# A minibinder against a Paenibacillus pyridoxamine 5'-phosphate oxidase family protein

A loop tyrosine, contacted by both a helix and a strand of the binder, marks this site on a pyridoxamine 5'-phosphate oxidase family protein from Paenibacillus. All structures and binding outcomes here are computed, not measured.

Target sequence: MTETTTVLSDSLLNQLKKDPFALLHTADAKDGSPTSDAISWIWPDSNERLRFGLDARSRLIANLKEKPEVCVTLFAPGTVQSLYGHVSCVTESLEAVPFQIACYEMKIESIKDAMFHGGRLCVIPEFEITYDKRAADKLDGQVFAAIRKA

Starting binder, 91 residues: SNNLSEEDLAQIEEIAKEVLKVIGISDDSLLLPIKTNLAFAIEDAEELGNPSEEVSMSFEANGETYVLSIKNGIISLSKDGKVLKRLPFKR

The two are predicted to dock like this:
């Protein structure tokens, strides 16, 4: 029997802080279709709350305003975890960043193991930056600092 | 940015939009990466204190590699060593 949990394990929390990467699943603002987007500006503000930095031009903002119920997929050693909850806007514009980046917060309402029966995840997805690494690192530092203080 | 004025950021936005137009991309998903390259390059060029020294940064779009550079107040977009567009940046 799958036990319902509402908080991130220490292992998941630490992995997310070290290598922020997730899929955010939302309903399309226009037709309600499920959508999935990879995000890297994700921060576990606590073991039961996540924060996201979103470019103000992102379609995700319209989706979240229309329907705040979301799913987040985390990839971890051996497993795929689905986090369910709803979001609210913390700010439309983070301070001390050069561009308009919104911050949204998800309250985690349930966490479920989404790995198919008889399988285990043997490799966690990695990504690489396709623009200047130093520029990206500087912006990421500004965004994560701003998310934590918002 | 902490080091760029609102006027600087507005120019960077307009230049980034022109870059997307020149390379034929209507998708705003690359706007932030391009703006970020430009902001960093401008600040890096300022720290060097020599406007004749070129600062260059690359980005990828649709499997192609483009280079943005700044030298003597001119931002250049190039691909495979060929300049596609030159845009002034006024400080």
């Amino acid at each position: 029997m799958t036990e319902t949990t509402t908080v991130l394990s220490d292992s998941l929390l630490n992995q997310l802080k070290k290598d922020p990467f997730a899929l955010l699943h939302t309903a399309d603002a226009k037709d309600g279709s499920p959508t999935s987007d990879a995000i890297s500006w994700i921060w576990p503000d606590s073991n039961e709350r996540l924060r996201f930095g979103l470019d103000a031009r992102s379609r995700l903002i319209a989706n979240l305003k229309e329907k705040p119920e979301v799913c987040v997929t985390l990839f971890a050693p051996g497993t795929v975890q689905s986090l369910y909850g709803h979001v609210s806007c913390v700010t439309e514009s983070l301070e001390a960043v050069p561009f308009q980046i919104a911050c949204y917060e998800m309250k985690i309402e349930s966490i479920k193991d989404a790995m198919f029966h008889g399988g285990r995840l043997c490799v966690i997805p990695e990504f690489e930056i396709t623009y200047d690494k130093r520029a990206a690192d500087k912006l990421d530092g500004q965004v994560f600092a701003a998310i934590r203080k918002a | 940015s902490n080091n760029l004025s609102e006027e600087d950021l507005a120019q960077i936005e307009e230049i980034a939009k022109e870059v997307l137009k020149v390379i034929g991309i209507s998708d705003d998903s690359l706007l932030l990466p391009i703006k970020t390259n430009l902001a960093f390059a401008i600040e890096d060029a300022e720290e060097l204190g020599n406007p004749s020294e070129e600062v260059s940064m690359s980005f990828e779009a649709n499997g192609e590699t483009y280079v943005l550079s700044i030298k003597n107040g001119i931002i250049s977009l190039s691909k495979d060593g060929k300049v596609l567009k030159r845009l002034p940046f006024k400080r």

The tyrosine is target Y131. Binder helix 2 lies across it, also reaching target F99 and the target helix bearing R134 and K138. Binder strand 1 forms backbone hydrogen bonds with target T130 and D132, while helix 1 meets target R57 and P98. Each variant is made from the running best, initially the starting binder, and compared with it.

## Along helix 2

K35→M is predicted to be neutral and is not kept. Binder K35 rests against target F99, close to the like charge of target R57. Methionine removes that charge and contacts both residues, so the apparent repulsion probably costs little.

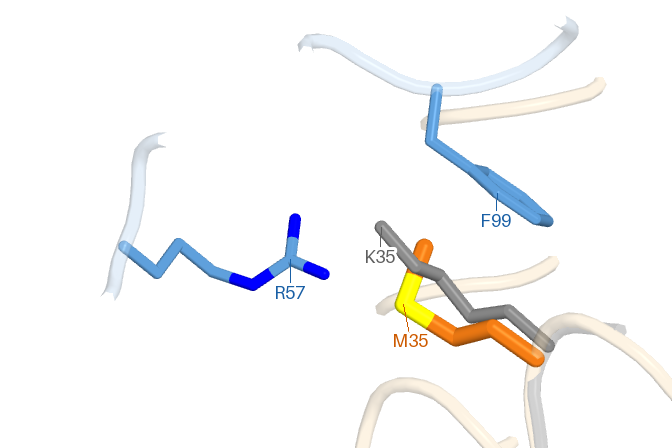
K35→M, with the old side chain in gray, the new one in orange, and target R57 and F99 in blue. These views use one predicted model apiece and draw its polar contacts as dashes; some don't hold up in repeat predictions, and the text doesn't count them.

F40→S leaves computed binding about level, and the running best stands. The phenylalanine lies against target R134, A135 and K138, whereas serine reaches only A135. The ring's broader contact therefore seems dispensable.

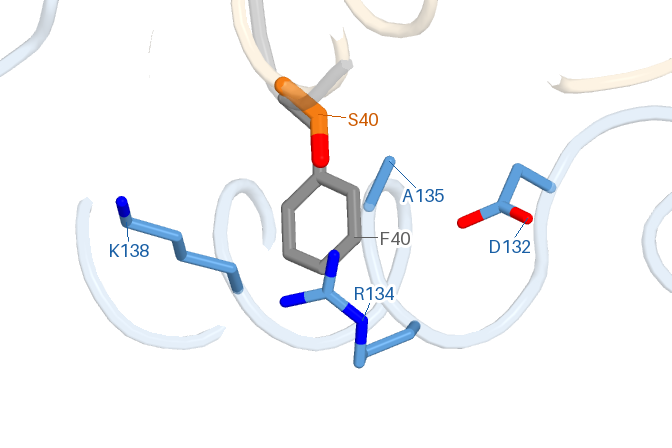
F40→S beside target D132, R134, A135 and K138.

With T36→M, predicted affinity is much lower. Binder T36 sits among target Y131, A135 and L139. Methionine keeps Y131 and L139 but trades A135 for target F99, suggesting that this space suits a short, branched side chain better than a long one.

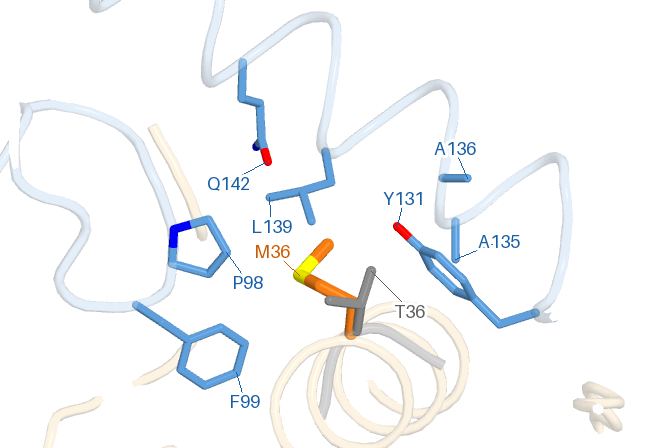
T36→M among target residues including F99, Y131, A135 and L139.

K35→R scores far below the running best. Like lysine, arginine contacts target F99 and lies near target R57; elsewhere, binder F40 shifts from target R134 to L139. Since both lysine and methionine are tolerated, the bulkier guanidinium group may fit poorly, although the contacts do not establish this.

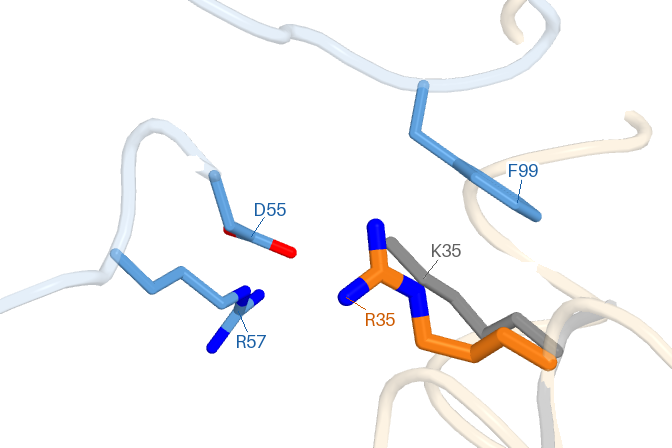
K35→R near target D55, R57 and F99.

Computed binding goes down with L32→M. The leucine nestles against target W41, D55 and F99, and methionine gives up W41 while reaching target L139. Branched leucine may fit against the tryptophan in a way that a flexible, linear chain does not.

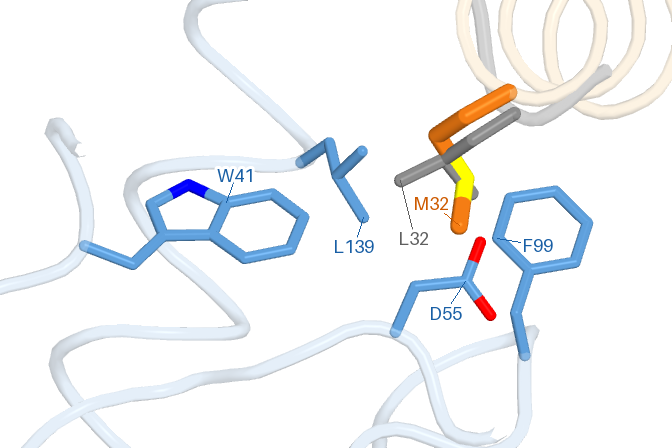
L32→M with target W41, D55, F99 and L139.

## Helix 1 and the facing loops

E13→F is predicted to be strongly deleterious. Binder E13 forms a salt bridge with target R57. Phenylalanine still touches the arginine, but an uncharged ring appears to be a poor substitute for the ion pair.

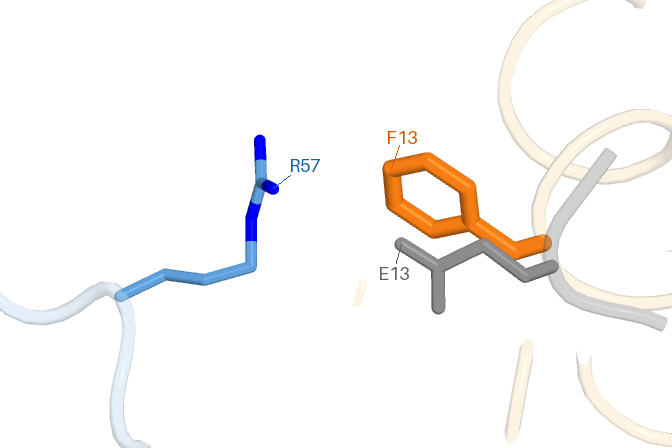
E13→F opposite target R57.

L9→Q lowers predicted affinity sharply. Binder L9 makes a nonpolar contact with target P98, while glutamine only grazes target P98, F99 and Q100. Helix 2 also rearranges: binder N37 loses its contact with target Y131 and its hydrogen bond to the target D132 backbone, binder A39 meets target F99, and binder F40 leaves target R134 for L139 and Q142. The cost may thus extend beyond the mutated site.

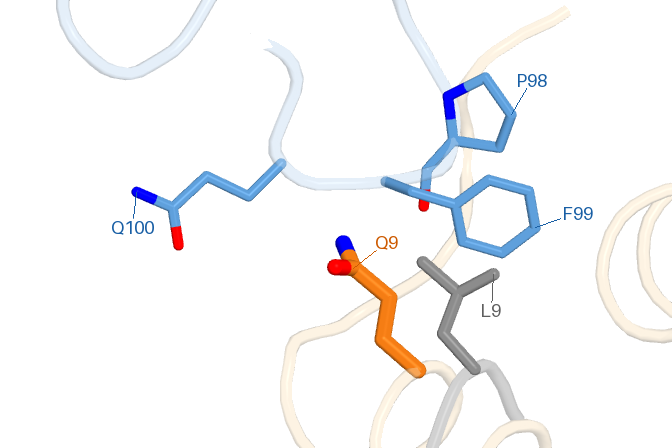
L9→Q alongside target P98, F99 and Q100.

L9→N also scores far below the running best. Asparagine hydrogen-bonds to the backbone of target P98, but binder N37 loses the same interactions and binder F40 shifts in the same way. Together, the two polar mutations suggest that leucine helps seat the starting binder, a role the new hydrogen bond does not fill.

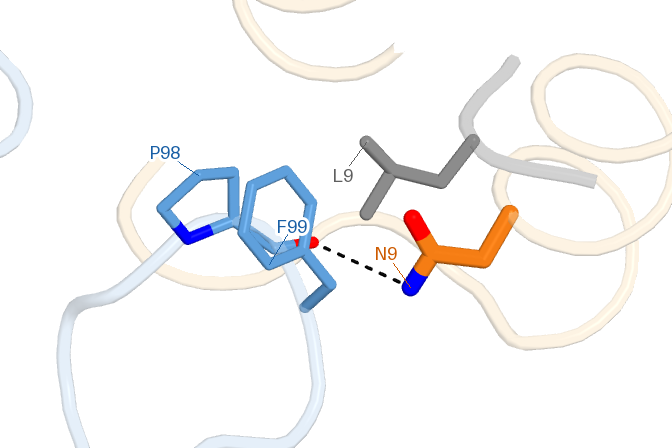
L9→N alongside target P98 and F99.

## Core and charged flank of helix 2

P33→F is predicted to be very harmful. Binder P33 lies against target Y131, and the variant cannot be placed reliably on the target, so its contacts are unknown. A large ring may not fit there, or proline's backbone constraint may matter.

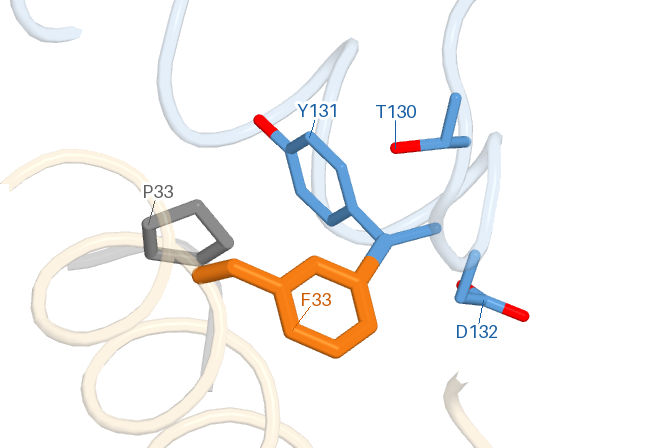
P33→F with target T130, Y131 and D132.

F40→E is predicted to be harmless but no improvement, and is not carried forward. Glutamate retains the ring's contacts with target R134 and A135 and forms salt bridges with target R134 and K138. The cost of taking the charge out of water may offset those bridges. With serine also tolerated, this position appears permissive.

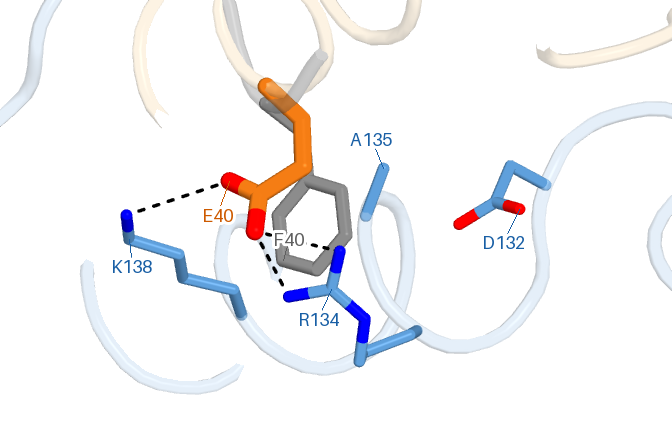
F40→E beside target D132, R134, A135 and K138.

Computed binding drops steeply with E43→Y. Binder E43 pairs with the positive charge of target K138, which tyrosine merely brushes. Loss of the salt bridge is the likely cause, though this variant alone cannot exclude an effect of bulk.

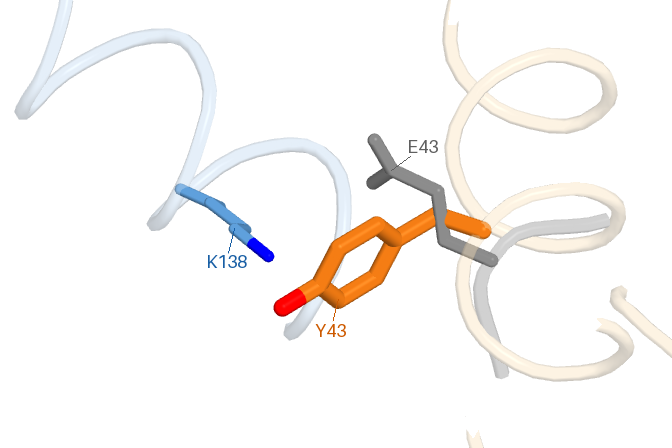
E43→Y opposite target K138.

For L32→Q, predicted affinity is far lower. No dependable bound arrangement emerges to compare with leucine's contacts to target W41, D55 and F99. A polar amide probably suits this largely aromatic patch poorly, and the methionine result suggests that shape matters as well as hydrophobicity.

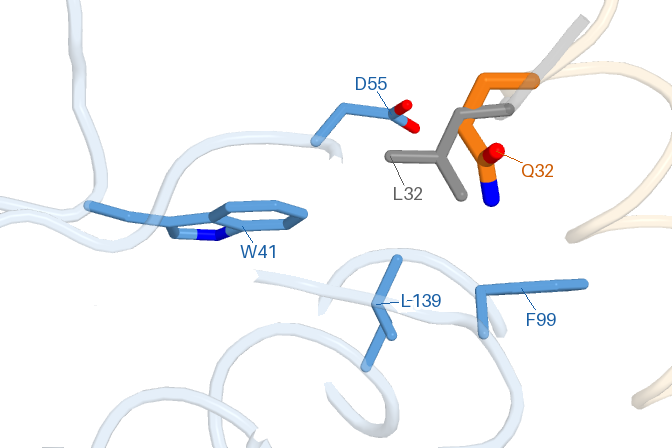
L32→Q with target W41, D55, F99 and L139.

E43→A is predicted to be highly deleterious. The salt bridge to target K138 disappears, and alanine makes no lasting contact of its own. Binder F40 also moves from target R134 to L139, and binder E60 approaches the like charge of target E128. Small and large replacements both do poorly, pointing to the missing carboxylate as the shared cause.

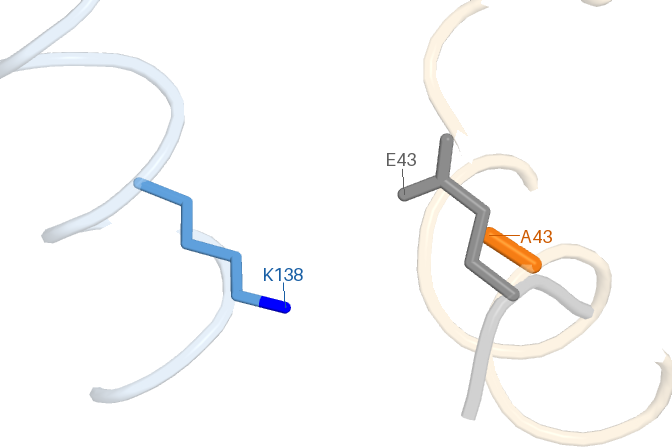
E43→A opposite target K138.

A39→Y is predicted to be beneficial and becomes the running best. Alanine hardly reaches target F99, whereas tyrosine lies against both P98 and F99, plausibly filling unused space with an aromatic surface. Binder D44 gains a salt bridge with target K138, binder L9 loses target P98, and binder F40 exchanges target R134 for L139 and Q142. That F40 shift also accompanies harmful mutations, so it is unlikely to explain the gain alone.

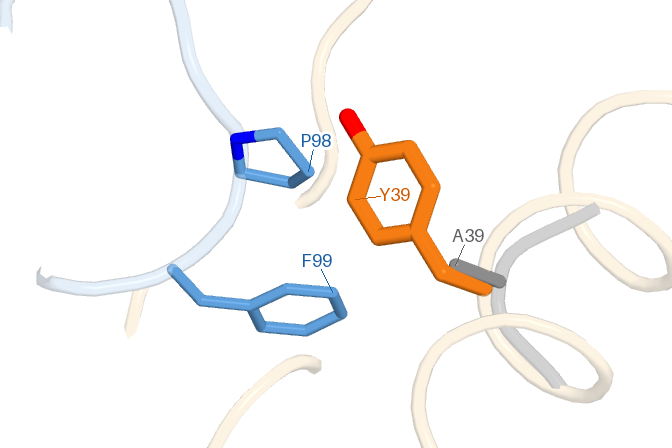
A39→Y next to target P98 and F99.

## Around target R134 and binder strand 1

Adding D44→E raises predicted affinity, making A39→Y + D44→E the running best. In the preceding design, binder D44 can bridge to both target R134 and K138; glutamate pairs only with R134. Strand 1 meanwhile engages further: binder M57 contacts target R134, and the backbones of binder S56 and S58 gain hydrogen bonds to target R134 and D132, respectively. The longer acid may hold the arginine where the strand can reach it.

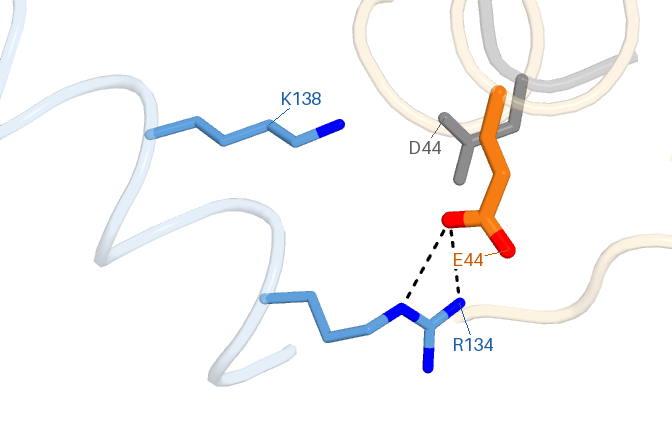
D44→E facing target R134 and K138.

M57→R scores below the running best and is not kept. Binder M57 lies against target D132, R134 and A135. Arginine retains only the D132 contact, adding a salt bridge there but bringing positive charge close to target R134. The newly gained hydrogen bonds of binder S56 and S58 vanish, as does the contact of binder L32 with target D55. Repulsion and lost packing seem to outweigh the new ion pair.

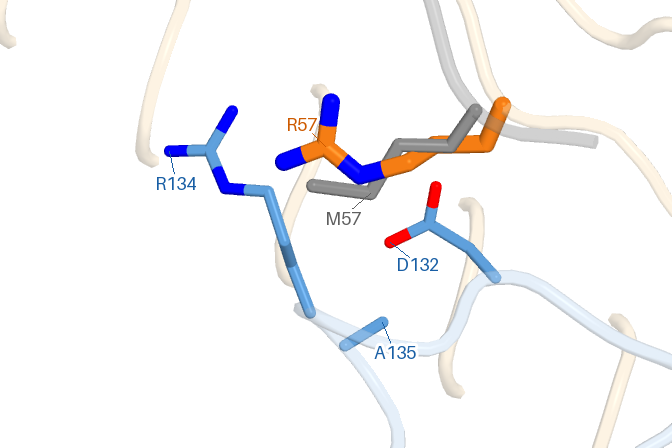
Binder M57→R among target D132, R134 and A135.

## The interface as a whole

The overall best design carries A39→Y + D44→E. Its predicted affinity is far higher than that of the starting binder, and its interface is modelled with confidence.

Final sequence: SNNLSEEDLAQIEEIAKEVLKVIGISDDSLLLPIKTNLYFAIEEAEELGNPSEEVSMSFEANGETYVLSIKNGIISLSKDGKVLKRLPFKR

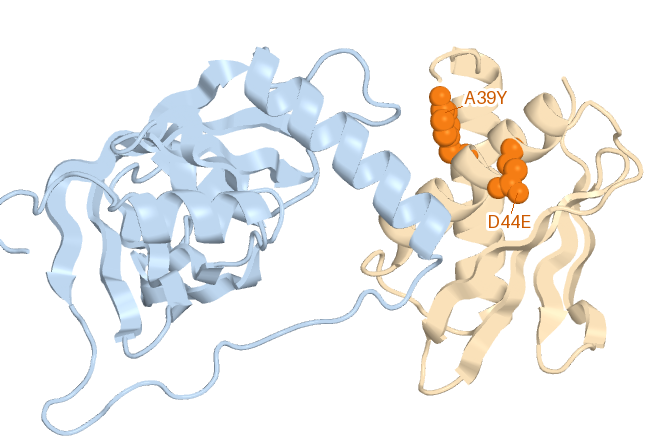
The final complex, with the target in pale blue, the binder in pale orange, and binder Y39 and E44 as orange spheres.

The predictions favor a closely fitted helix 2: leucine at binder position 32 against target W41 and F99, compact proline and threonine at 33 and 36 against target Y131, and tyrosine at 39 over target P98 and F99. Around this core they favor glutamates at binder positions 13, 43 and 44, paired with target R57, K138 and R134, respectively. Methionine at binder position 57 suits the strand that hydrogen-bonds along target T130 and D132. Leucine is preferred to polar amides at binder position 9, although that comparison precedes Y39, with which the leucine's contact to target P98 is lost.

Binder position 40 accepts serine or glutamate, and position 35 accepts methionine, all without predicted gain. The predictions argue against removing the acids at binder positions 13 and 43, enlarging 33 or 36, making 32 linear or polar, and placing arginine at 35 or 57, where it would sit beside an arginine of the target.